Side-chain choices for a minibinder against ribosomal protein uL29

The surface covered by the binder was a mostly helical face of uL29, a protein of the large ribosomal subunit, where leucines and isoleucines lay among many arginines and lysines. The binder was a helical miniprotein of 88 residues. All structures and changes in binding described here came from computer prediction, and none was measured at the bench.

Target sequence: MALLKSKQLKNLSVDELKNKLKELRLELFKERSAVEMRRIGKNTKRIRDLRKNIARILTVLREKGIHA

Starting binder: MEVDEAVEIYKKVEKKIPELKEKYPISDEELREVFEFFVSFFPEGYEKEDEYIIAINYVALVLESETGEDLDDIMDEAEELVLEIINQ

Predicted starting complex, target first:
């Protein structure tokens, strides 16, 4: 899944958004570990997409007025 | 992530991408507020590089929301600069 659409994220509940955030952070960790083992460039498209999707979730949480 | 360090990194990025300061100005107070919201969700750091890059992407998305313009190319350039700054 490349980039998440804001409309899809806005339909999710706060709990679903927080769970998606945890999933993407774990996926980013796994992807960075795999890239390091293969000696591929650090800044792959998948890693960039994961970072941007995490940032989009935070934008939606902020719009909902949520604080941790 | 440290908010003071994130602000310093953002200012270095602005020096290298003048378009950010010229077209998309953000006050120091507003920048800190955006970074403090980020920290409220991530009180302990994972990967330093990822945290600062995600925080910078988040600022850019706030700016996109306010202006209606697409900052994706600026985000890509800023990510490379953050990696250079952190790895010095």
């Amino acid at each position: 899944m490349a980039l998440l659409k804001s409309k899809q994220l806005k339909n999710l509940s706060v709990d679903e958004l927080k769970n998606k955030l945890k999933e993407l952070r774990l996926e980013l960790f796994k992807e960075r570990s795999a890239v390091e083992m293969r000696r591929i460039g650090k800044n792959t498209k998948r890693i960039r997409d994961l970072r941007k999707n995490i940032a989009r979730i935070l934008t939606v949480l902020r719009e909902k007025g949520i604080h941790a | 992530m440290e908010v003071d360090e994130a602000v310093e990194i953002y200012k270095k990025v602005e020096k290298k991408i003048p378009e950010l300061k010229e077209k998309y100005p953000i006050s120091d107070e507003e920048l800190r507020e955006v970074f403090e919201f980020f920290v409220s969700f991530f009180p302990e750091g994972y990967e330093k590089e990822d945290e600062y890059i995600i925080a910078i992407n988040y600022v850019a998305l706030v700016l996109e929301s306010e202006t209606g313009e697409d900052l994706d190319d600026i985000m890509d350039e800023a990510e490379e600069l953050v990696l250079e700054i952190i790895n010095q």

Each candidate was made from the parent, meaning the best design up to that point, and was compared with it. Edits always refer to binder residues.

The first candidate carried Phe42Tyr, in a loop where the phenylalanine rested against target Leu21, Arg25 and Leu58. Predicted binding was essentially unchanged, and the parent stayed. The tyrosine kept only the Arg25 contact, while binder Leu61 reached target Thr59. Adding a hydroxyl to the ring apparently offered no net advantage.

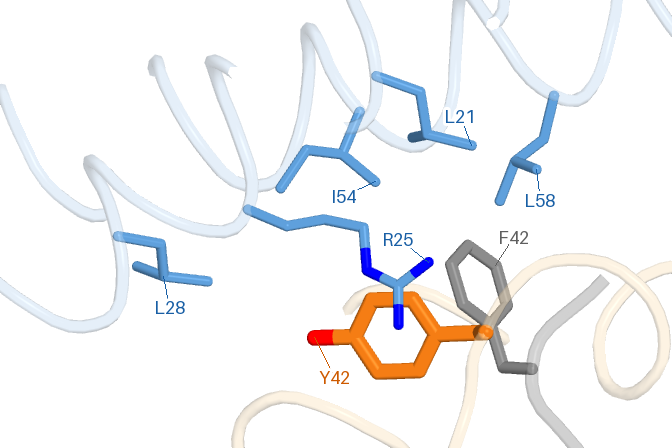
Phe42Tyr near target Leu21, Arg25 and Leu58, with the old side chain in gray, the new one in orange and target residues in blue. Throughout, dashed lines are the polar contacts of just the one model drawn; the description keeps to bonds found in a majority of the models.

Tyr58His changed a residue of helix 4 that lay against target Leu58 and Thr59. The modelled interaction got much stronger, and this candidate became the parent. Histidine kept both contacts, added target Arg62 and formed a hydrogen bond to Thr59. Binder Leu61 also met Thr59, and binder Ser65 hydrogen-bonded to target Glu63. The smaller ring probably placed a polar group better and let the helix settle closer.

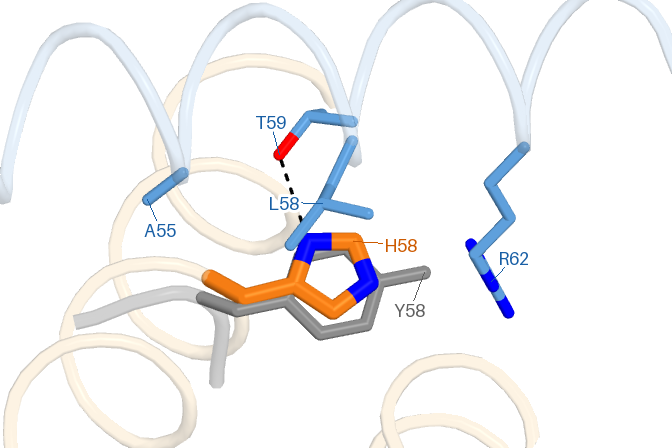
Tyr58His beside target Ala55, Leu58, Thr59 and Arg62.

In helix 5, Leu83Ile replaced a leucine that touched target Asn43. The prediction hardly moved, so the edit was not kept. Isoleucine only grazed Asn43, which suggested that this contact contributed little.

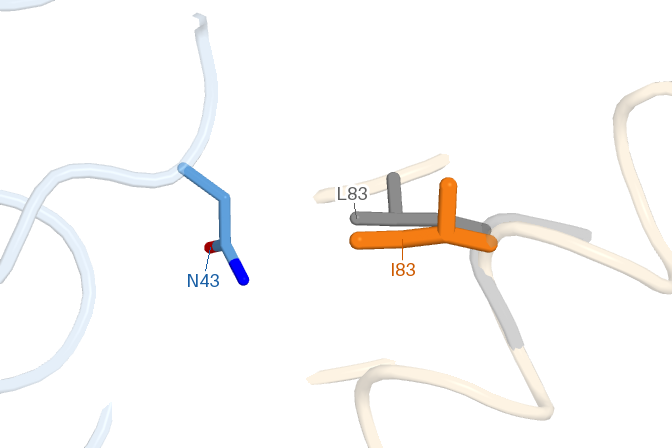
Leu83Ile next to target Asn43.

Phe42Glu put an acid in place of the loop phenylalanine that contacted target Leu21, Arg25 and Leu58. Predicted binding was improved, and the edit was carried forward. Glutamate gave up Leu21 but stayed against Leu58 and formed a salt bridge with Arg25. Elsewhere, binder Phe41 gained target Lys18, and binder Asp50 lost its packing against target Arg32. A negative charge seemed to suit Arg25 better than either aromatic ring had.

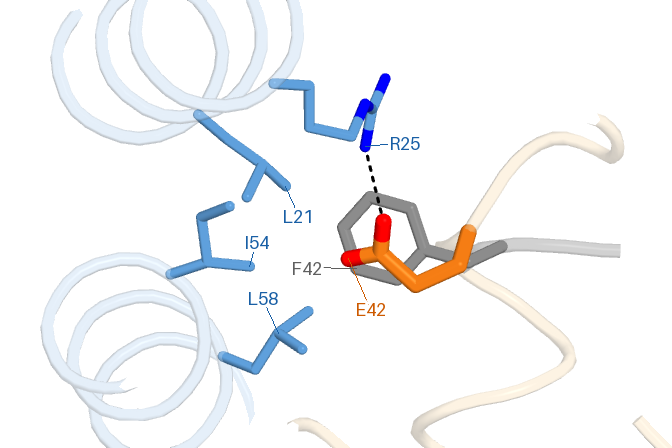
Phe42Glu among target Leu21, Arg25, Ile54 and Leu58.

Val34Trp and Phe38Ile came together in helix 3, where the valine had brushed target Arg62 and the phenylalanine had leaned on target Leu58. The result was a predicted loss, and the parent stood. Tryptophan lay against Arg62 and isoleucine still reached Leu58, but binder Glu33 lost its salt bridge to Arg62 and binder His58 left Leu58. The redistributed bulk may have disturbed these neighbours, though neither edit could be blamed alone.

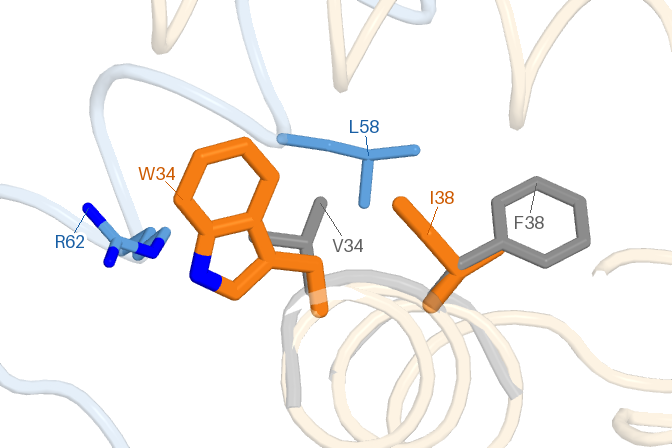
Val34Trp and Phe38Ile with target Leu58 and Arg62.

Another candidate combined Pro43Tyr with Asp50Val. The loop proline had touched target Arg25, while the helix 4 aspartate had contacted target Leu28 and formed salt bridges with Arg32 and Arg51. The modelled interface deteriorated sharply, and the pair was discarded. The binder could not be placed reliably, so no new contacts could be read. Removing an acid from between two arginines was a plausible cause, as was reshaping the loop.

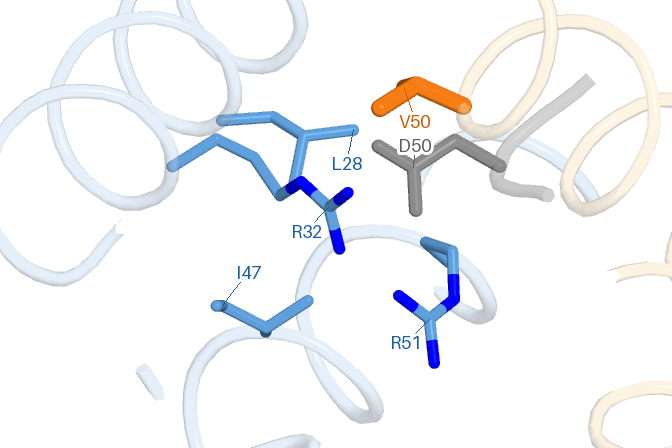
The site of Asp50Val, with target Leu28, Arg32, Ile47 and Arg51.

Glu80Asp shortened a helix 5 acid that had no lasting contact with the target. Predicted binding stayed about level, and the parent was retained. The aspartate formed a salt bridge with target Arg48, but binder Glu79 lost its packing there and its hydrogen bond to target Asn43. These changes may have cancelled out.

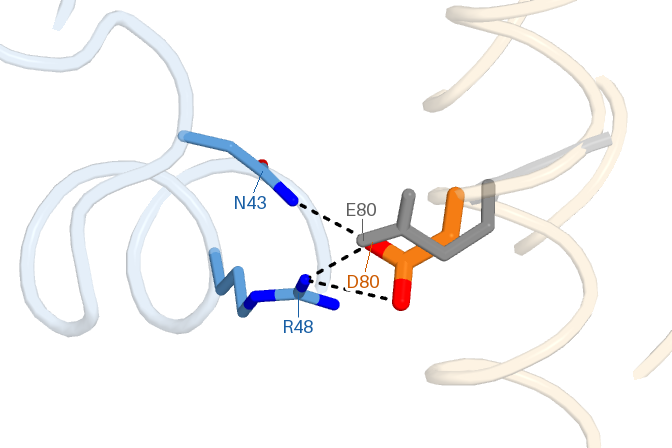
Glu80Asp near target Asn43 and Arg48.

One position earlier, Glu79Phe replaced the glutamate that hydrogen-bonded to target Asn43 and paired with target Arg48 and Arg51. A large predicted loss ruled this candidate out, and no trustworthy bound arrangement emerged. An uncharged ring cannot make salt bridges, so the two arginines had probably lost an important partner.

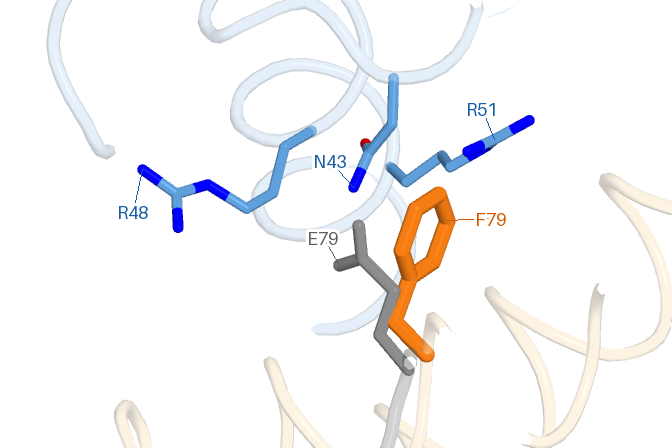
The site of Glu79Phe, with target Asn43, Arg48 and Arg51.

Phe41Leu was paired with His58Tyr. In helix 3, the phenylalanine had nestled among target Lys18, Leu58, Leu61, Ile66, His67 and Ala68, while the histidine had touched target Leu58, Thr59 and Arg62. The modelled interaction got far weaker, and neither edit was kept. Leucine reached only target Leu58, and tyrosine kept the histidine's neighbours without its hydrogen bond. Tyrosine had already fared worse at this position, so both edits likely contributed, in unknown shares.

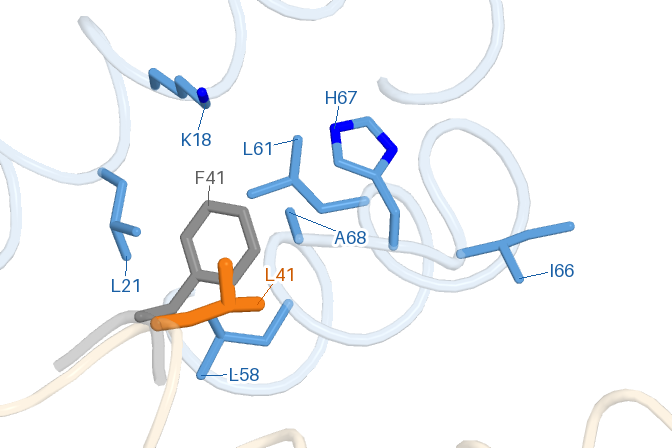
Phe41Leu among target Lys18, Leu21, Leu58, Leu61, Ile66, His67 and Ala68.

Ile53Met altered a helix 4 residue that sat against target Arg51. Predicted binding was greatly reduced, leaving the parent in place. Methionine still touched Arg51, but binder Glu79 lost its contacts with target Asn43 and Arg48, including the salt bridge. The branched isoleucine may have braced this region in a way that flexible methionine could not, although the contacts did not fully explain so large a drop.

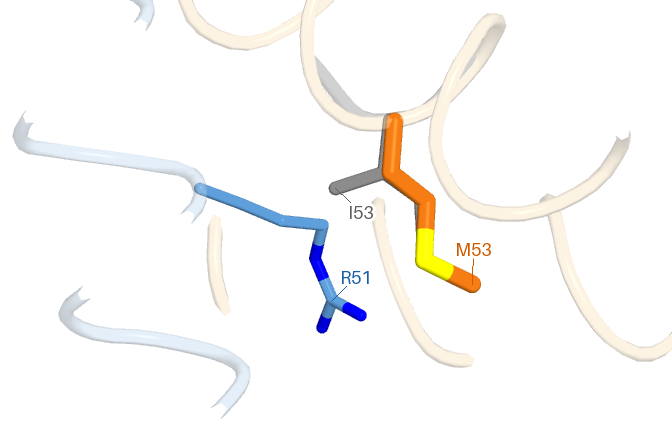
Ile53Met beside target Arg51.

Glu42Asp and Asp76Lys changed two acids, the first paired with target Arg25 and touching Leu58, the second, in helix 5, paired with target Arg48 and Lys52. Together they were expected to hurt binding and were dropped. Binder Asp42 kept its salt bridge but no longer reached Leu58, and binder Lys76 brought a positive charge close to Arg48. Repulsion was a likely cause, but the effect of the shorter acid could not be separated from it.

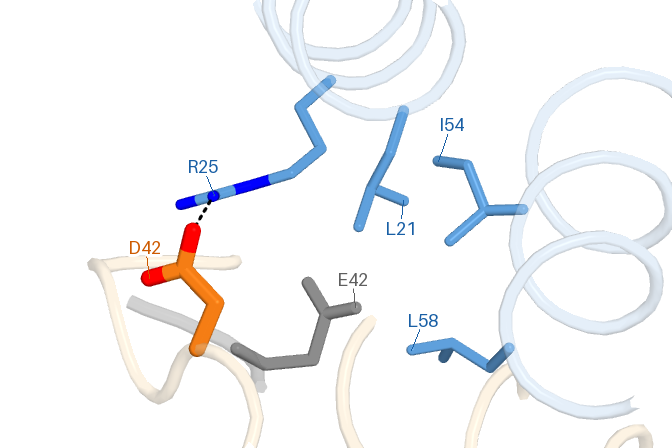
Glu42Asp with target Leu21, Arg25, Ile54 and Leu58.

Ile54Leu moved the branch point of a helix 4 side chain that fitted against target Arg51, Ile54 and Ala55. The modelled interaction got weaker, so the parent remained. Leucine lost Ala55, and binder Phe37, Phe41 and Tyr46 also shed contacts. Since the two side chains are isomers, shape appeared to matter here beyond hydrophobicity.

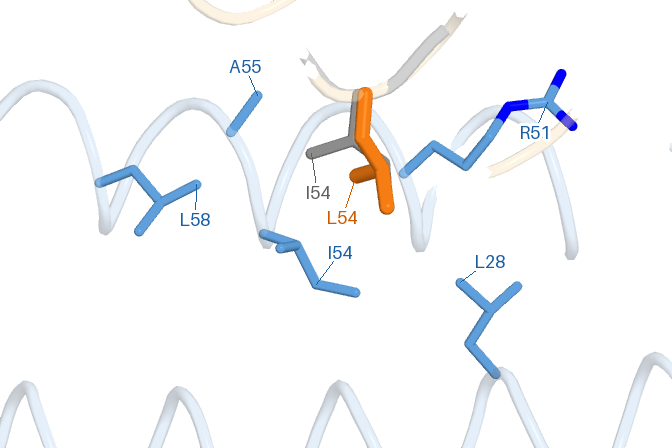
Ile54Leu facing target Leu28, Arg51, Ile54, Ala55 and Leu58.

Tyr46Val replaced a loop tyrosine that lay across target Arg25 and Leu28. Predicted binding was about the same, and the edit was not adopted. Valine scarcely reached Arg25, binder Glu42 lost its salt bridge there, and binder Phe41 lost target Ile66, while binder Asp50 regained packing against target Arg32. The ring seemed dispensable, and the result cautioned against attributing the benefit of Glu42 to its salt bridge alone.

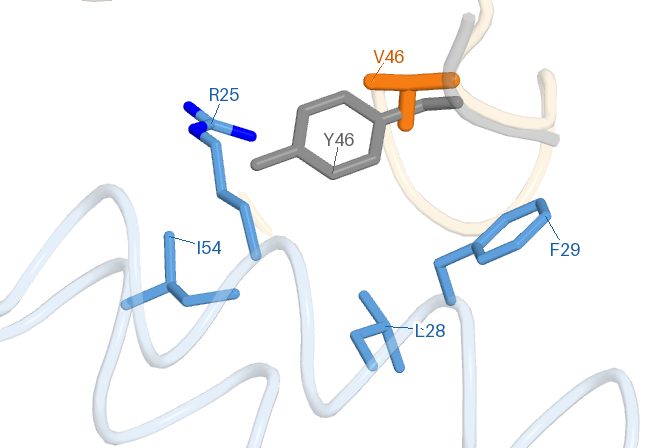
Tyr46Val near target Arg25, Leu28, Phe29 and Ile54.

Ala60Leu and Leu61Ala exchanged neighbouring side chains in helix 4. The alanine had made no stable target contact, whereas the leucine had touched target Ala55, Arg56 and Thr59. The modelled interface improved, and this candidate became the parent. Binder Leu60 stayed clear of the target, and binder Ala61 kept Arg56 and Thr59. Binder Asp72 gained a salt bridge with target Arg56, and binder Glu47 met target Arg32 as binder Glu49 lost its bridge there. Less bulk at position 61 may have let acids approach Arg56, but neither edit was tested alone.

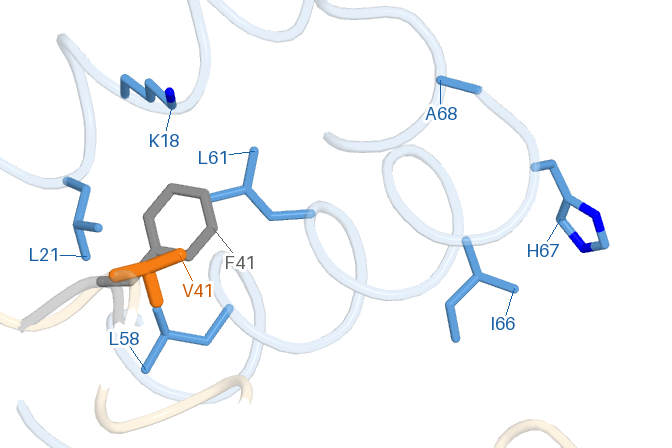
Ala60Leu and Leu61Ala are not part of this view, which shows the separate edit Phe41Val among target Leu58, Leu61, Ile66, His67 and Ala68.

Just before that exchange, Glu30Ser and Phe41Val had been tried on the previous parent. The helix 3 glutamate had paired with target Arg62, and the phenylalanine had spanned target Lys18, Leu58, Leu61 and Ile66 to Ala68. Predicted binding fell steeply. Serine made no lasting contact and valine reached only Leu58, which again suggested a need for the large ring, although the lost salt bridge may also have mattered. This pair was dropped, unlike Ala60Leu and Leu61Ala.

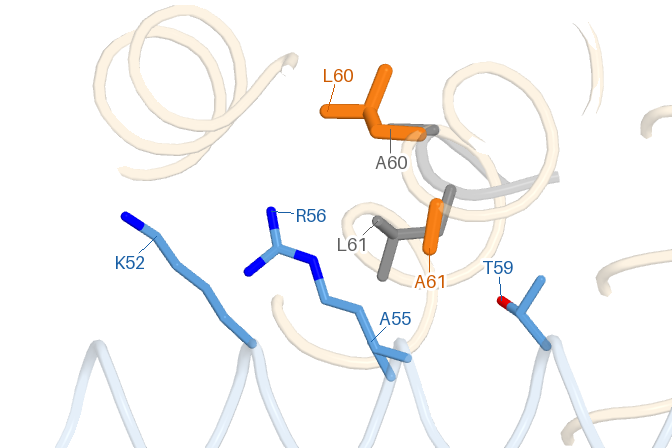
Ala60Leu and Leu61Ala beside target Lys52, Ala55, Arg56 and Thr59.

On the parent carrying the helix 4 exchange, Glu30Gln was combined with Met75Arg. The glutamate now only skimmed target Arg62, and the helix 5 methionine lay against target Lys52 and Arg56. The modelled interaction got much weaker, and the candidate was set aside. The binder sat differently on the target, with its Gln30 out of steady contact and its Arg75 close to the like charge of Arg56. Repulsion may have driven the shift, though the edits were not separated.

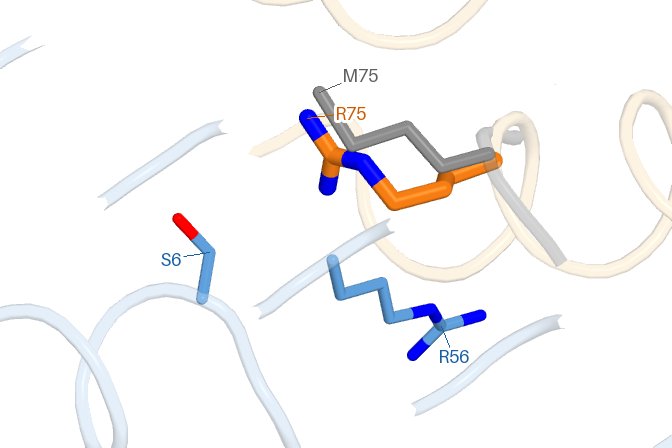
Met75Arg near target Ser6 and Arg56, with the old binder laid onto the new pose.

The best design overall carried Phe42Glu, Tyr58His, Ala60Leu and Leu61Ala. Its predicted binding was far better than that of the start, and its interface was modelled with confidence.

Final binder: MEVDEAVEIYKKVEKKIPELKEKYPISDEELREVFEFFVSFEPEGYEKEDEYIIAINHVLAVLESETGEDLDDIMDEAEELVLEIINQ

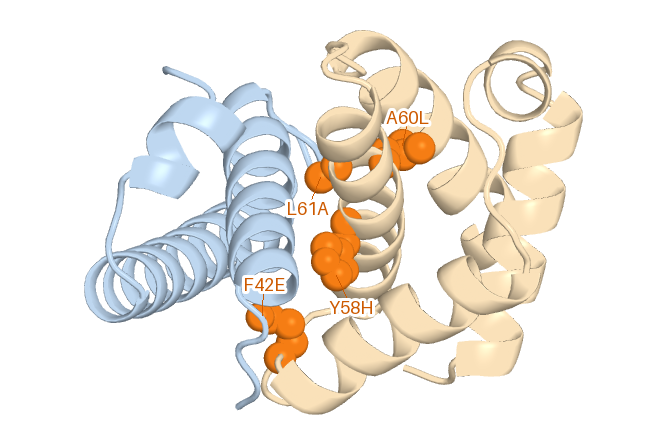
The whole final complex, with the target in pale blue, the binder in pale orange and side chains that differ from the start as orange spheres.

Taken together, the predictions favored a closely fitted hydrophobic centre surrounded by acids. In the centre, binder Phe37, Phe38 and Phe41 gathered around target Leu58, with Phe41 extending to the end of the target chain. Isoleucine was preferred at binder positions 53 and 54, histidine over tyrosine at 58, and a small residue at 61 when paired with leucine at 60. Around this centre, binder Glu42 faced target Arg25, Asp50 faced Arg32 and Arg51, and the helix 5 acids Asp72, Asp76 and Glu79 met target Arg48, Arg51, Lys52 and Arg56. Binder positions 46, 80 and 83 tolerated the edits tried. The predictions argued against removing the acid at 79 or reshaping the two isoleucines and, less certainly because the edits came in pairs, against shrinking Phe41, removing the acid at 50, or placing positive charge at 75 or 76, opposite an already basic surface.